The binding site on adenosylmethionine decarboxylase from Gammaproteobacteria posed a problem of polarity. Its largely helical surface mixed acidic, basic and neutral polar side chains with only a few hydrophobic ones, and polar groups must give up water when a binder covers them.

Target sequence: MVNDIATLMAYTESMAEGDRKLVSSLGKQVTLWCFDCDKDRIDDANLLSTKMMDYIDNTNLSVREKCISKYEPQGITIALILEESHLMVNTWPEHRVLQIEVFACTDINQKELESIATKTFGAKRVYVYKYE

Starting binder, a 117-residue nanobody: QVQLQESGGGLVQAGGSLRLSCAASGSTSSILSVGWYRQAPGKQRELVAVIFKGGTIYADSVKGRFTISRDNAKNTVYLQMDSLRPEDTAVYYCNAVVKSDTGESYWGQGTQVTVSS

Computed backbone of the complex, before any changes:
């Protein structure tokens, strides 16, 4: 089965203007895909959660709920529920991949997340996807 | 520089309780978090619990049985371990992550916990 990319893009581009303006007012989304990371650091739950909590401390948002799953033999998911917002982290140490996704009702400091990915987690390539 | 010293380990029967302490010294104002890890022989070190300025996180295997807490006046983090099981047997380590770009952290030397059936 083959999906038509042009058809899918047309659906997203056809959002009614009122709906689009409402969506933009509710929040923004940023996803980072980080490659060639340090295998051991992206499998370190304390380091990951600490850096994400420290990132949130630099915002006006509060963490409402926290969850962490450590998988066998490796890999981590962290979920932080914020004020009408969330931050998710997934890691694949076997592929040296770190994925960070933030949805927030306020502006997102993506440059700080890029810096964390490179300086703390050793990412050599970082791709940023934004929904606006 | 941060130094960590664990204490409170020992031998306990299943169903019992222990309280571990992690005393921090040195540049303690730079600490962002303190976590407890454990390592059984032949196994990977695994996260047990973490305490931050903004709260705590627990591994699923210890939720409801273990409680992490902090006494800032003593620069000490505690792990209260209740309803202990033989599978909780391990060396327990504390780890402090400090504010730094490179994610510097410091480890204690560990304290043995042995839970007999």
């Amino acid at each position: 089965m083959v999906n038509d990319i042009a058809t899918l893009m047309a659906y997203t581009e056809s959002m009614a203007e009122g709906d689009r303006k409402l969506v933009s007012s509710l929040g923004k989304q940023v996803t980072l895909w980080c490659f060639d990371c340090d295998k051991d650091r992206i499998d370190d739950a304390n380091l990951l959660s600490t850096k994400m909590m420290d990132y949130i401390d630099n915002t006006n948002l509060s963490v409402r709920e926290k969850c962490i799953s450590k998988y066998e033999p490796q890999g981590i998911t962290i979920a932080l529920i914020l004020e009408e917002s969330h931050l998710m982290v997934n890691t694949w140490p076997e592929h040296r991949v770190l994925q960070i996704e933030v949805f927030a009702c306020t502006d997102i400091n993506q440059k700080e997340l890029e810096s964390i990915a490179t300086k703390t987690f050793g990412a050599k390539r970082v791709y940023v996807y934004k929904y606006e | 520089q941060v130094q960590l010293q664990e204490s409170g380990g020992g031998l306990v029967q299943a169903g019992g309780s222990l309280r571990l302490s992690c005393a921090a010294s040195g540049s303690t104002s730079s600490i962002l978090s303190v976590g407890w890890y454990r390592q059984a022989p032949g196994k990977q070190r695994e996260l047990v619990a973490v305490i931050f300025k903004g709260g705590t996180i627990y591994a699923d295997s210890v939720k409801g049985r273990f409680t992490i807490s902090r006494d800032n006046a003593k620069n000490t983090v505690y792990l209260q371990m209740d309803s202990l099981r033989p599978e909780d047997t391990a060396v327990y380590y504390c780890n402090a992550v400090v504010k730094s770009d490179t994610g510097e952290s410091y480890w204690g030397q560990g304290t043995q916990v042995t839970v007999s059936s």

All structures and affinity changes came from a computational model, and none was measured. Residues were numbered sequentially along each chain, not by an antibody scheme. Each mutant was built on and compared with the baseline, the best design up to that point.

## Position 57

The CDR2 mutation p.Ile57Leu increased predicted affinity. Isoleucine had rested against target Lys66 and Ile68, and leucine also reached Cys67, perhaps because its more distal branch suited this strand. Binder Thr56 and Asp101 gained backbone hydrogen bonds with target Lys66 and Thr120, respectively, while binder Ser33 lost its bond to target Asn46. This mutant became the baseline.

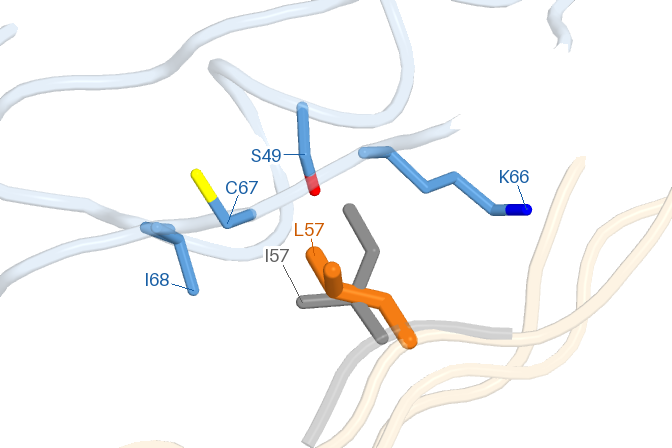
The p.Ile57Leu site beside target Lys66, Cys67 and Ile68, with the old side chain in gray, the new one in orange and target residues in blue. Dashes in these pictures mark polar contacts in a single prediction; the description keeps to bonds found in a majority of the models.

## Position 54

With p.Gly54His in CDR2, predicted affinity decreased. Glycine had only grazed target Met53, and histidine added an equally faint contact with target Asp57. These contacts did not explain the decrease, and the baseline was retained.

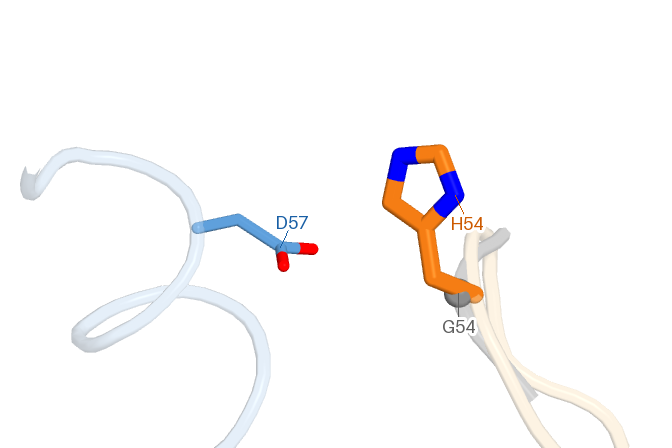
The p.Gly54His site near target Asp57.

## Positions 52, 57 and 102

The mutant p.Phe52Leu + p.Leu57Ile + p.Thr102Asp was expected to reduce affinity. Binder Phe52 had covered target Ser49, Thr50, Met53 and Lys66, whereas leucine reached only Met53. Binder Ile57 retained only target Ile68, and CDR3 residue 102 kept its backbone hydrogen bond to target Arg41. Thinner CDR2 packing was a plausible cause, but no single mutation could be blamed. None was kept.

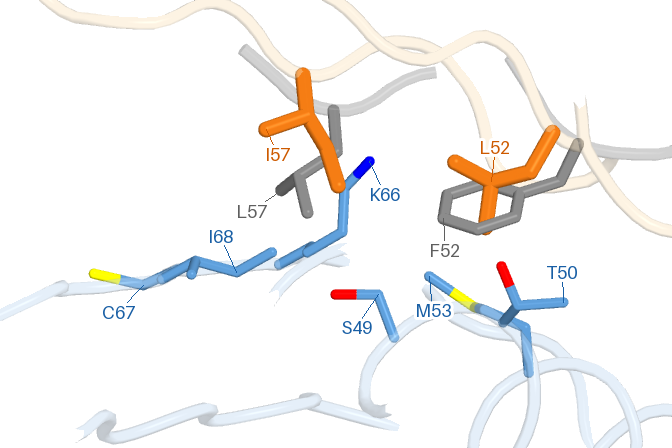
The p.Phe52Leu and p.Leu57Ile sites against target Ser49, Thr50, Met53 and Lys66 to Ile68.

## Position 52

For p.Phe52Asn, predicted affinity decreased sharply. The broad aromatic contact gave way to marginal contacts with target Thr50, Met53 and Lys66, and binder Leu57 lost its packing against target Lys66 and Cys67. A new salt bridge between binder Lys53 and target Asp57 did not compensate. A small polar amide probably could not cover this patch as the ring had. Phenylalanine stayed.

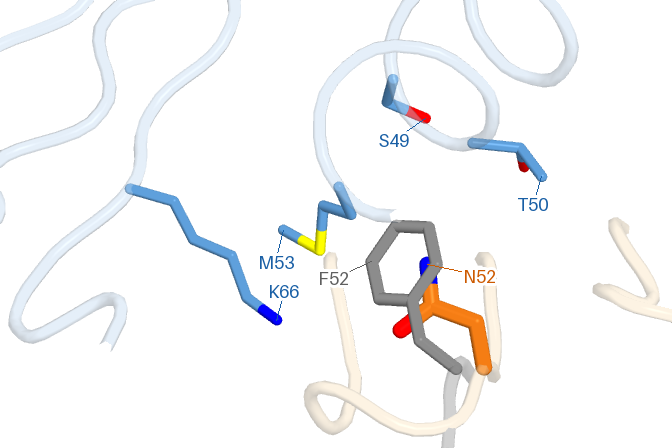
The p.Phe52Asn site facing target Ser49, Thr50, Met53 and Lys66.

## Position 105

The CDR3 mutation p.Ser105Gln lowered predicted affinity. Serine had made no stable contact, and the longer glutamine formed a hydrogen bond to target Asp44. However, binder Thr56 lost its bond to target Lys66, and binder Leu57 lost contact with target Cys67 and Ile68. These CDR2 losses may have outweighed the new bond, and the baseline stood.

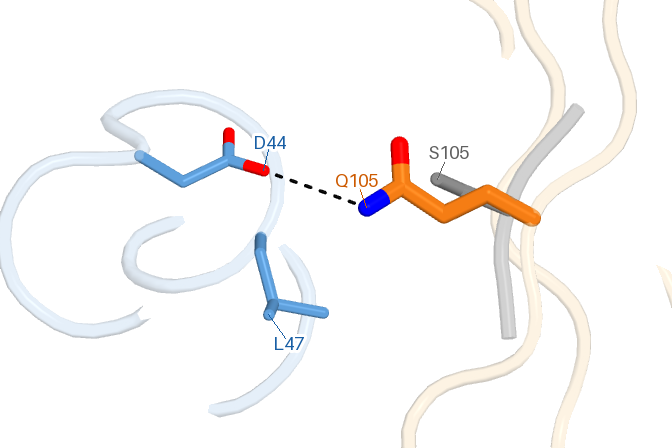
The p.Ser105Gln site near target Asp44 and Leu47.

## Positions 54, 97 and 105

The combination p.Gly54His + p.Val97Ile + p.Ser105Gln was expected to enhance affinity. Binder His54 lightly touched target Met53 and Asp57, and binder Gln105 again bonded to target Asp44. In CDR3, Ile97 met the same target residues as valine: Asn46, Leu47 and Thr50. Framework Tyr37 of the binder exchanged its earlier contacts with target Asp44 and Asn46 for a different hydrogen bond to Asn46.

Two of these mutations had been unfavorable alone. Isoleucine's extra carbon may have improved the fit, but it was not tested separately, and the mutations may have depended on one another. All three entered the baseline.

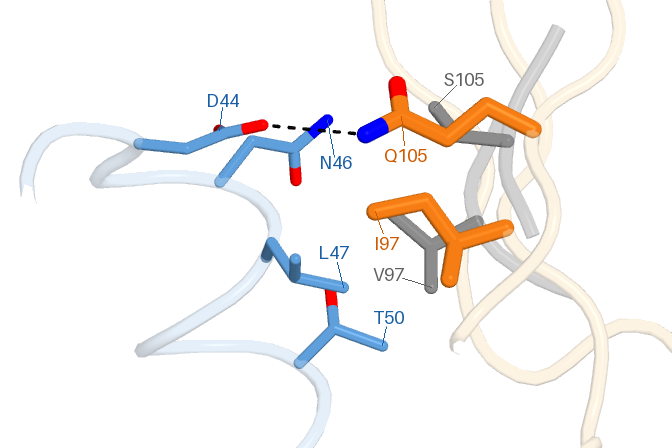
The p.Val97Ile and p.Ser105Gln sites with target Asp44, Asn46, Leu47 and Thr50.

## Position 50

A large decrease in predicted affinity followed p.Val50Met in CDR2. Methionine kept valine's contact with target Asn46 and extended to Ser49. Among binder framework residues, Tyr37 gained packing against target Asn46 and Leu47 lost it. The longer, flexible side chain may have crowded this region, although the contacts alone did not account for so large an effect. Valine was retained.

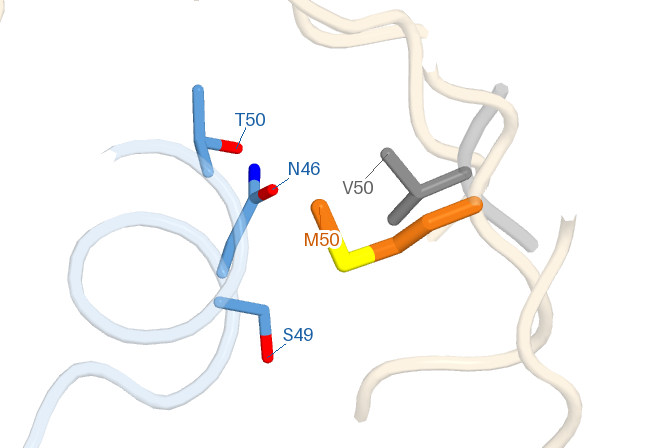
The p.Val50Met site beside target Asn46, Ser49 and Thr50.

## Positions 32, 100 and 105

The mutant p.Leu32Ile + p.Ser100Arg + p.Gln105Leu was expected to reduce affinity greatly. In the baseline, CDR1 Leu32 lay against target Thr50 and Asp54, CDR3 Ser100 made a backbone hydrogen bond to target Lys51, and binder Gln105 bonded to target Asp44. The mutant could not be placed reliably on the target, so its contacts could not be interpreted. It was discarded.

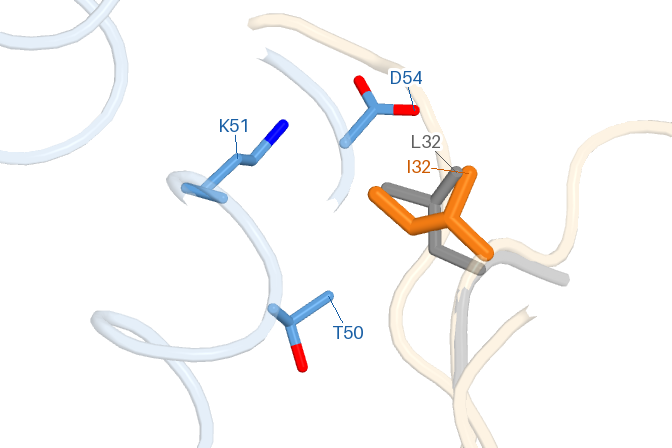
The p.Leu32Ile site with target Thr50, Lys51 and Asp54.

## Position 105

On its own, p.Gln105Leu decreased predicted affinity. Leucine could not replace the hydrogen bond to target Asp44 and found no lasting contact, while binder Asp101 lost its backbone-to-backbone bond with target Thr120. A polar side chain seemed better suited to the nearby carboxylate in this background, and glutamine remained. The decrease was smaller than in the preceding mutant, suggesting that the other mutations had contributed there.

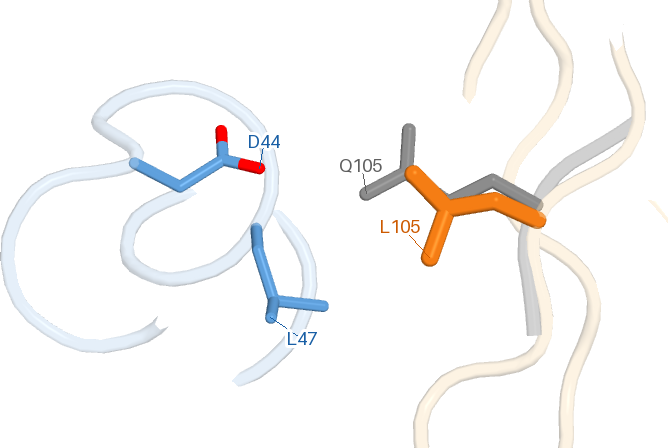
The p.Gln105Leu site near target Asp44 and Leu47.

## Positions 52, 53 and 97

Predicted affinity decreased steeply for p.Phe52Leu + p.Lys53Arg + p.Ile97Val. Binder Leu52 held only target Thr50, giving up Ser49 and Met53, and binder Val97 lacked isoleucine's contact with target Asn46. In CDR2, Arg53 formed a salt bridge with target Asp57, which lysine had only brushed. Lost packing probably outweighed this ion pair, though the individual effects were not separated. The baseline was unchanged.

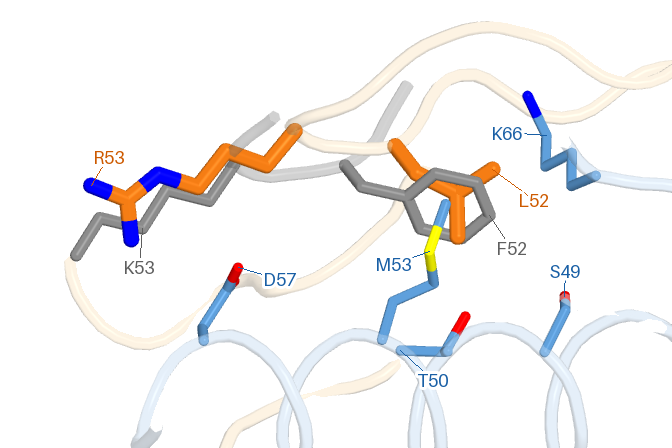
The p.Phe52Leu and p.Lys53Arg sites with target Ser49, Thr50, Met53 and Asp57.

## Position 99

The CDR3 mutation p.Lys99Asn was expected to enhance affinity. Lysine had formed a salt bridge with target Asp54, whereas asparagine scarcely reached that residue, so the contacts did not explain the gain. One possibility was that the ion pair had not repaid the cost of desolvating and immobilizing a lysine. Asn99 joined the baseline.

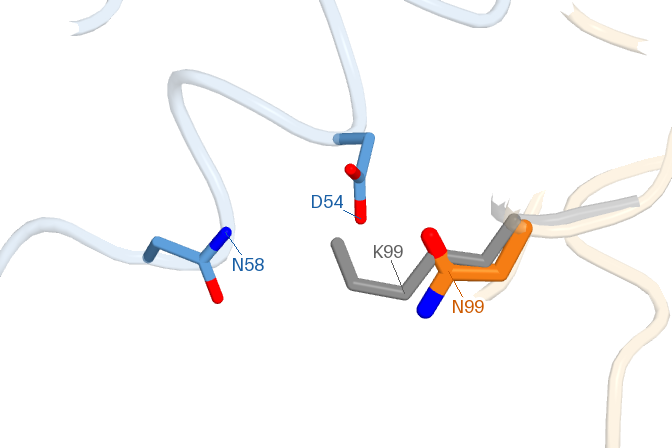
The p.Lys99Asn site near target Asp54 and Asn58.

## Position 56

With p.Thr56Ile in CDR2, predicted affinity was essentially unchanged. Both residues bonded to target Lys66 through the binder backbone, which probably made the side chain unimportant. The baseline kept threonine.

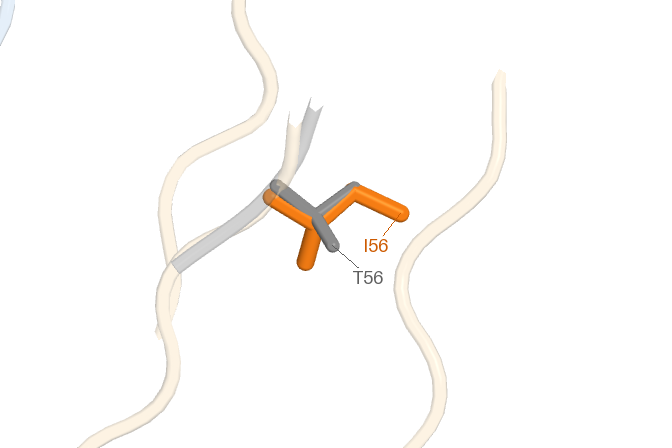
The p.Thr56Ile site, with no target residue close enough to be drawn.

## Positions 33, 52 and 102

For p.Ser33Phe + p.Phe52Tyr + p.Thr102Ser, the model predicted a large decrease in affinity. CDR1 Ser33 had sat against target Thr50 and hydrogen-bonded to it, binder Phe52 had covered target Ser49, Thr50 and Met53, and binder Thr102 had bonded through its backbone to target Arg41. No dependable binding mode emerged for the mutant. Added bulk near target Thr50 was a possible but unisolated cause, and all three mutations were dropped.

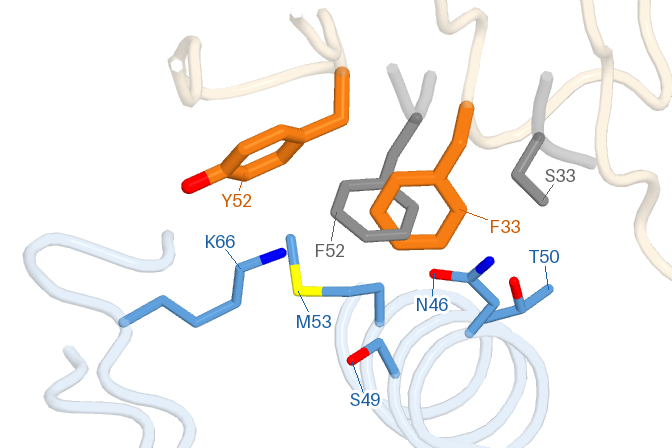
The p.Phe52Tyr and p.Ser33Phe sites around target Asn46, Ser49, Thr50 and Met53.

## Position 101

The CDR3 mutation p.Asp101Ser was expected to reduce affinity. Serine preserved the packing against target Lys119 and the backbone hydrogen bonds with target Thr120, but lost the salt bridge to Lys119. As this was the only contact lost, the negative charge appeared to matter. Aspartate was kept.

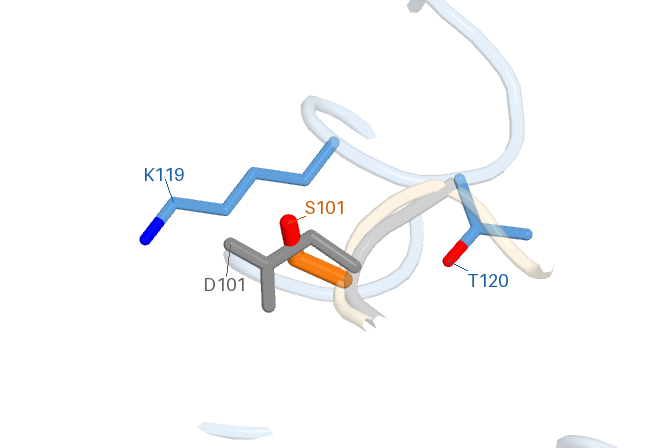
The p.Asp101Ser site against target Lys119 and Thr120.

## Position 33

Introducing p.Ser33Asn decreased predicted affinity markedly. Asparagine retained serine's contacts with target Thr50 and added a hydrogen bond to target Asn46. Elsewhere, binder Leu57 gained packing against target Lys66, but binder His54 lost a hydrogen bond that it made to target Asp57 in this baseline. The contacts did not clearly explain the size of the loss, although the position may have lacked room for a larger residue. Serine remained.

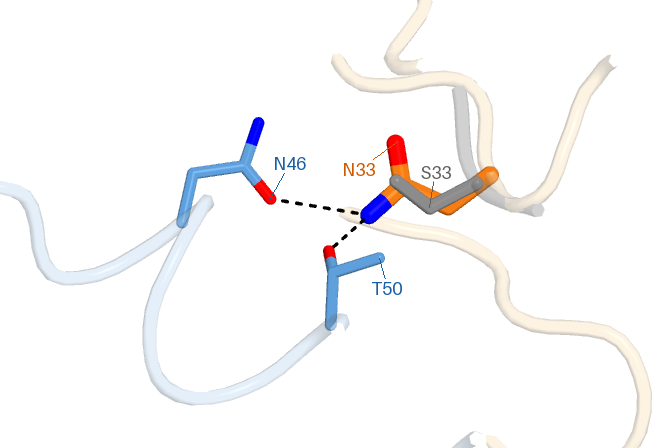
The p.Ser33Asn site beside target Asn46 and Thr50.

## Final design and target preferences

The best design carried p.Gly54His + p.Ile57Leu + p.Val97Ile + p.Lys99Asn + p.Ser105Gln. Its predicted affinity was far higher than that of the starting nanobody, and its interface was modelled with confidence.

Final sequence: QVQLQESGGGLVQAGGSLRLSCAASGSTSSILSVGWYRQAPGKQRELVAVIFKHGTLYADSVKGRFTISRDNAKNTVYLQMDSLRPEDTAVYYCNAIVNSDTGEQYWGQGTQVTVSS

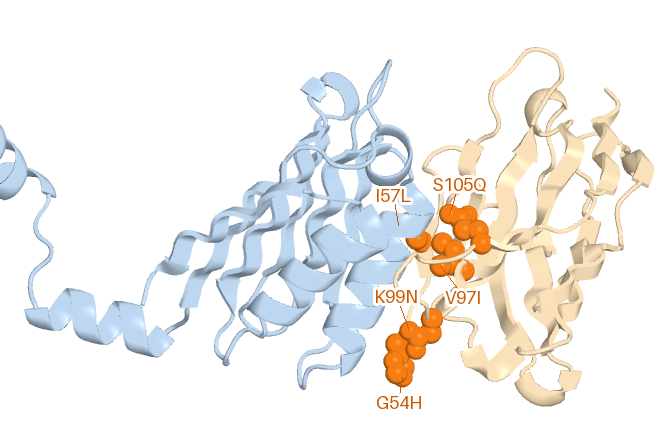
The final complex, with the target in pale blue, the binder in pale orange and side chains that differ from the start as orange spheres.

The predictions favored close packing around the target helix bearing Asn46, Thr50 and Met53. On the binder, this meant phenylalanine at 52, a small serine at 33 and a compact valine at 50, with Leu32 and Ile97 also resting on the helix and Tyr37 and Asn95 bonding to target Asn46. Leucine was preferred to isoleucine at binder position 57, against the target strand containing Ile68.

Among polar residues, the predictions favored an acid at binder position 101, opposite target Lys119, and neutral asparagine over lysine at 99. Binder His54 and Gln105 bonded to target Asp57 and Asp44, respectively, but were beneficial only when introduced together with Ile97. Binder positions 56, 100 and 102 contributed backbone bonds, and 56 tolerated a hydrophobic side chain.

The changes to avoid, according to the model, were removing the ring at binder position 52, enlarging 33 or 50, neutralizing 101 and placing leucine at 105. An added hydrogen bond or salt bridge did not by itself raise predicted affinity reliably, particularly when packing was lost elsewhere.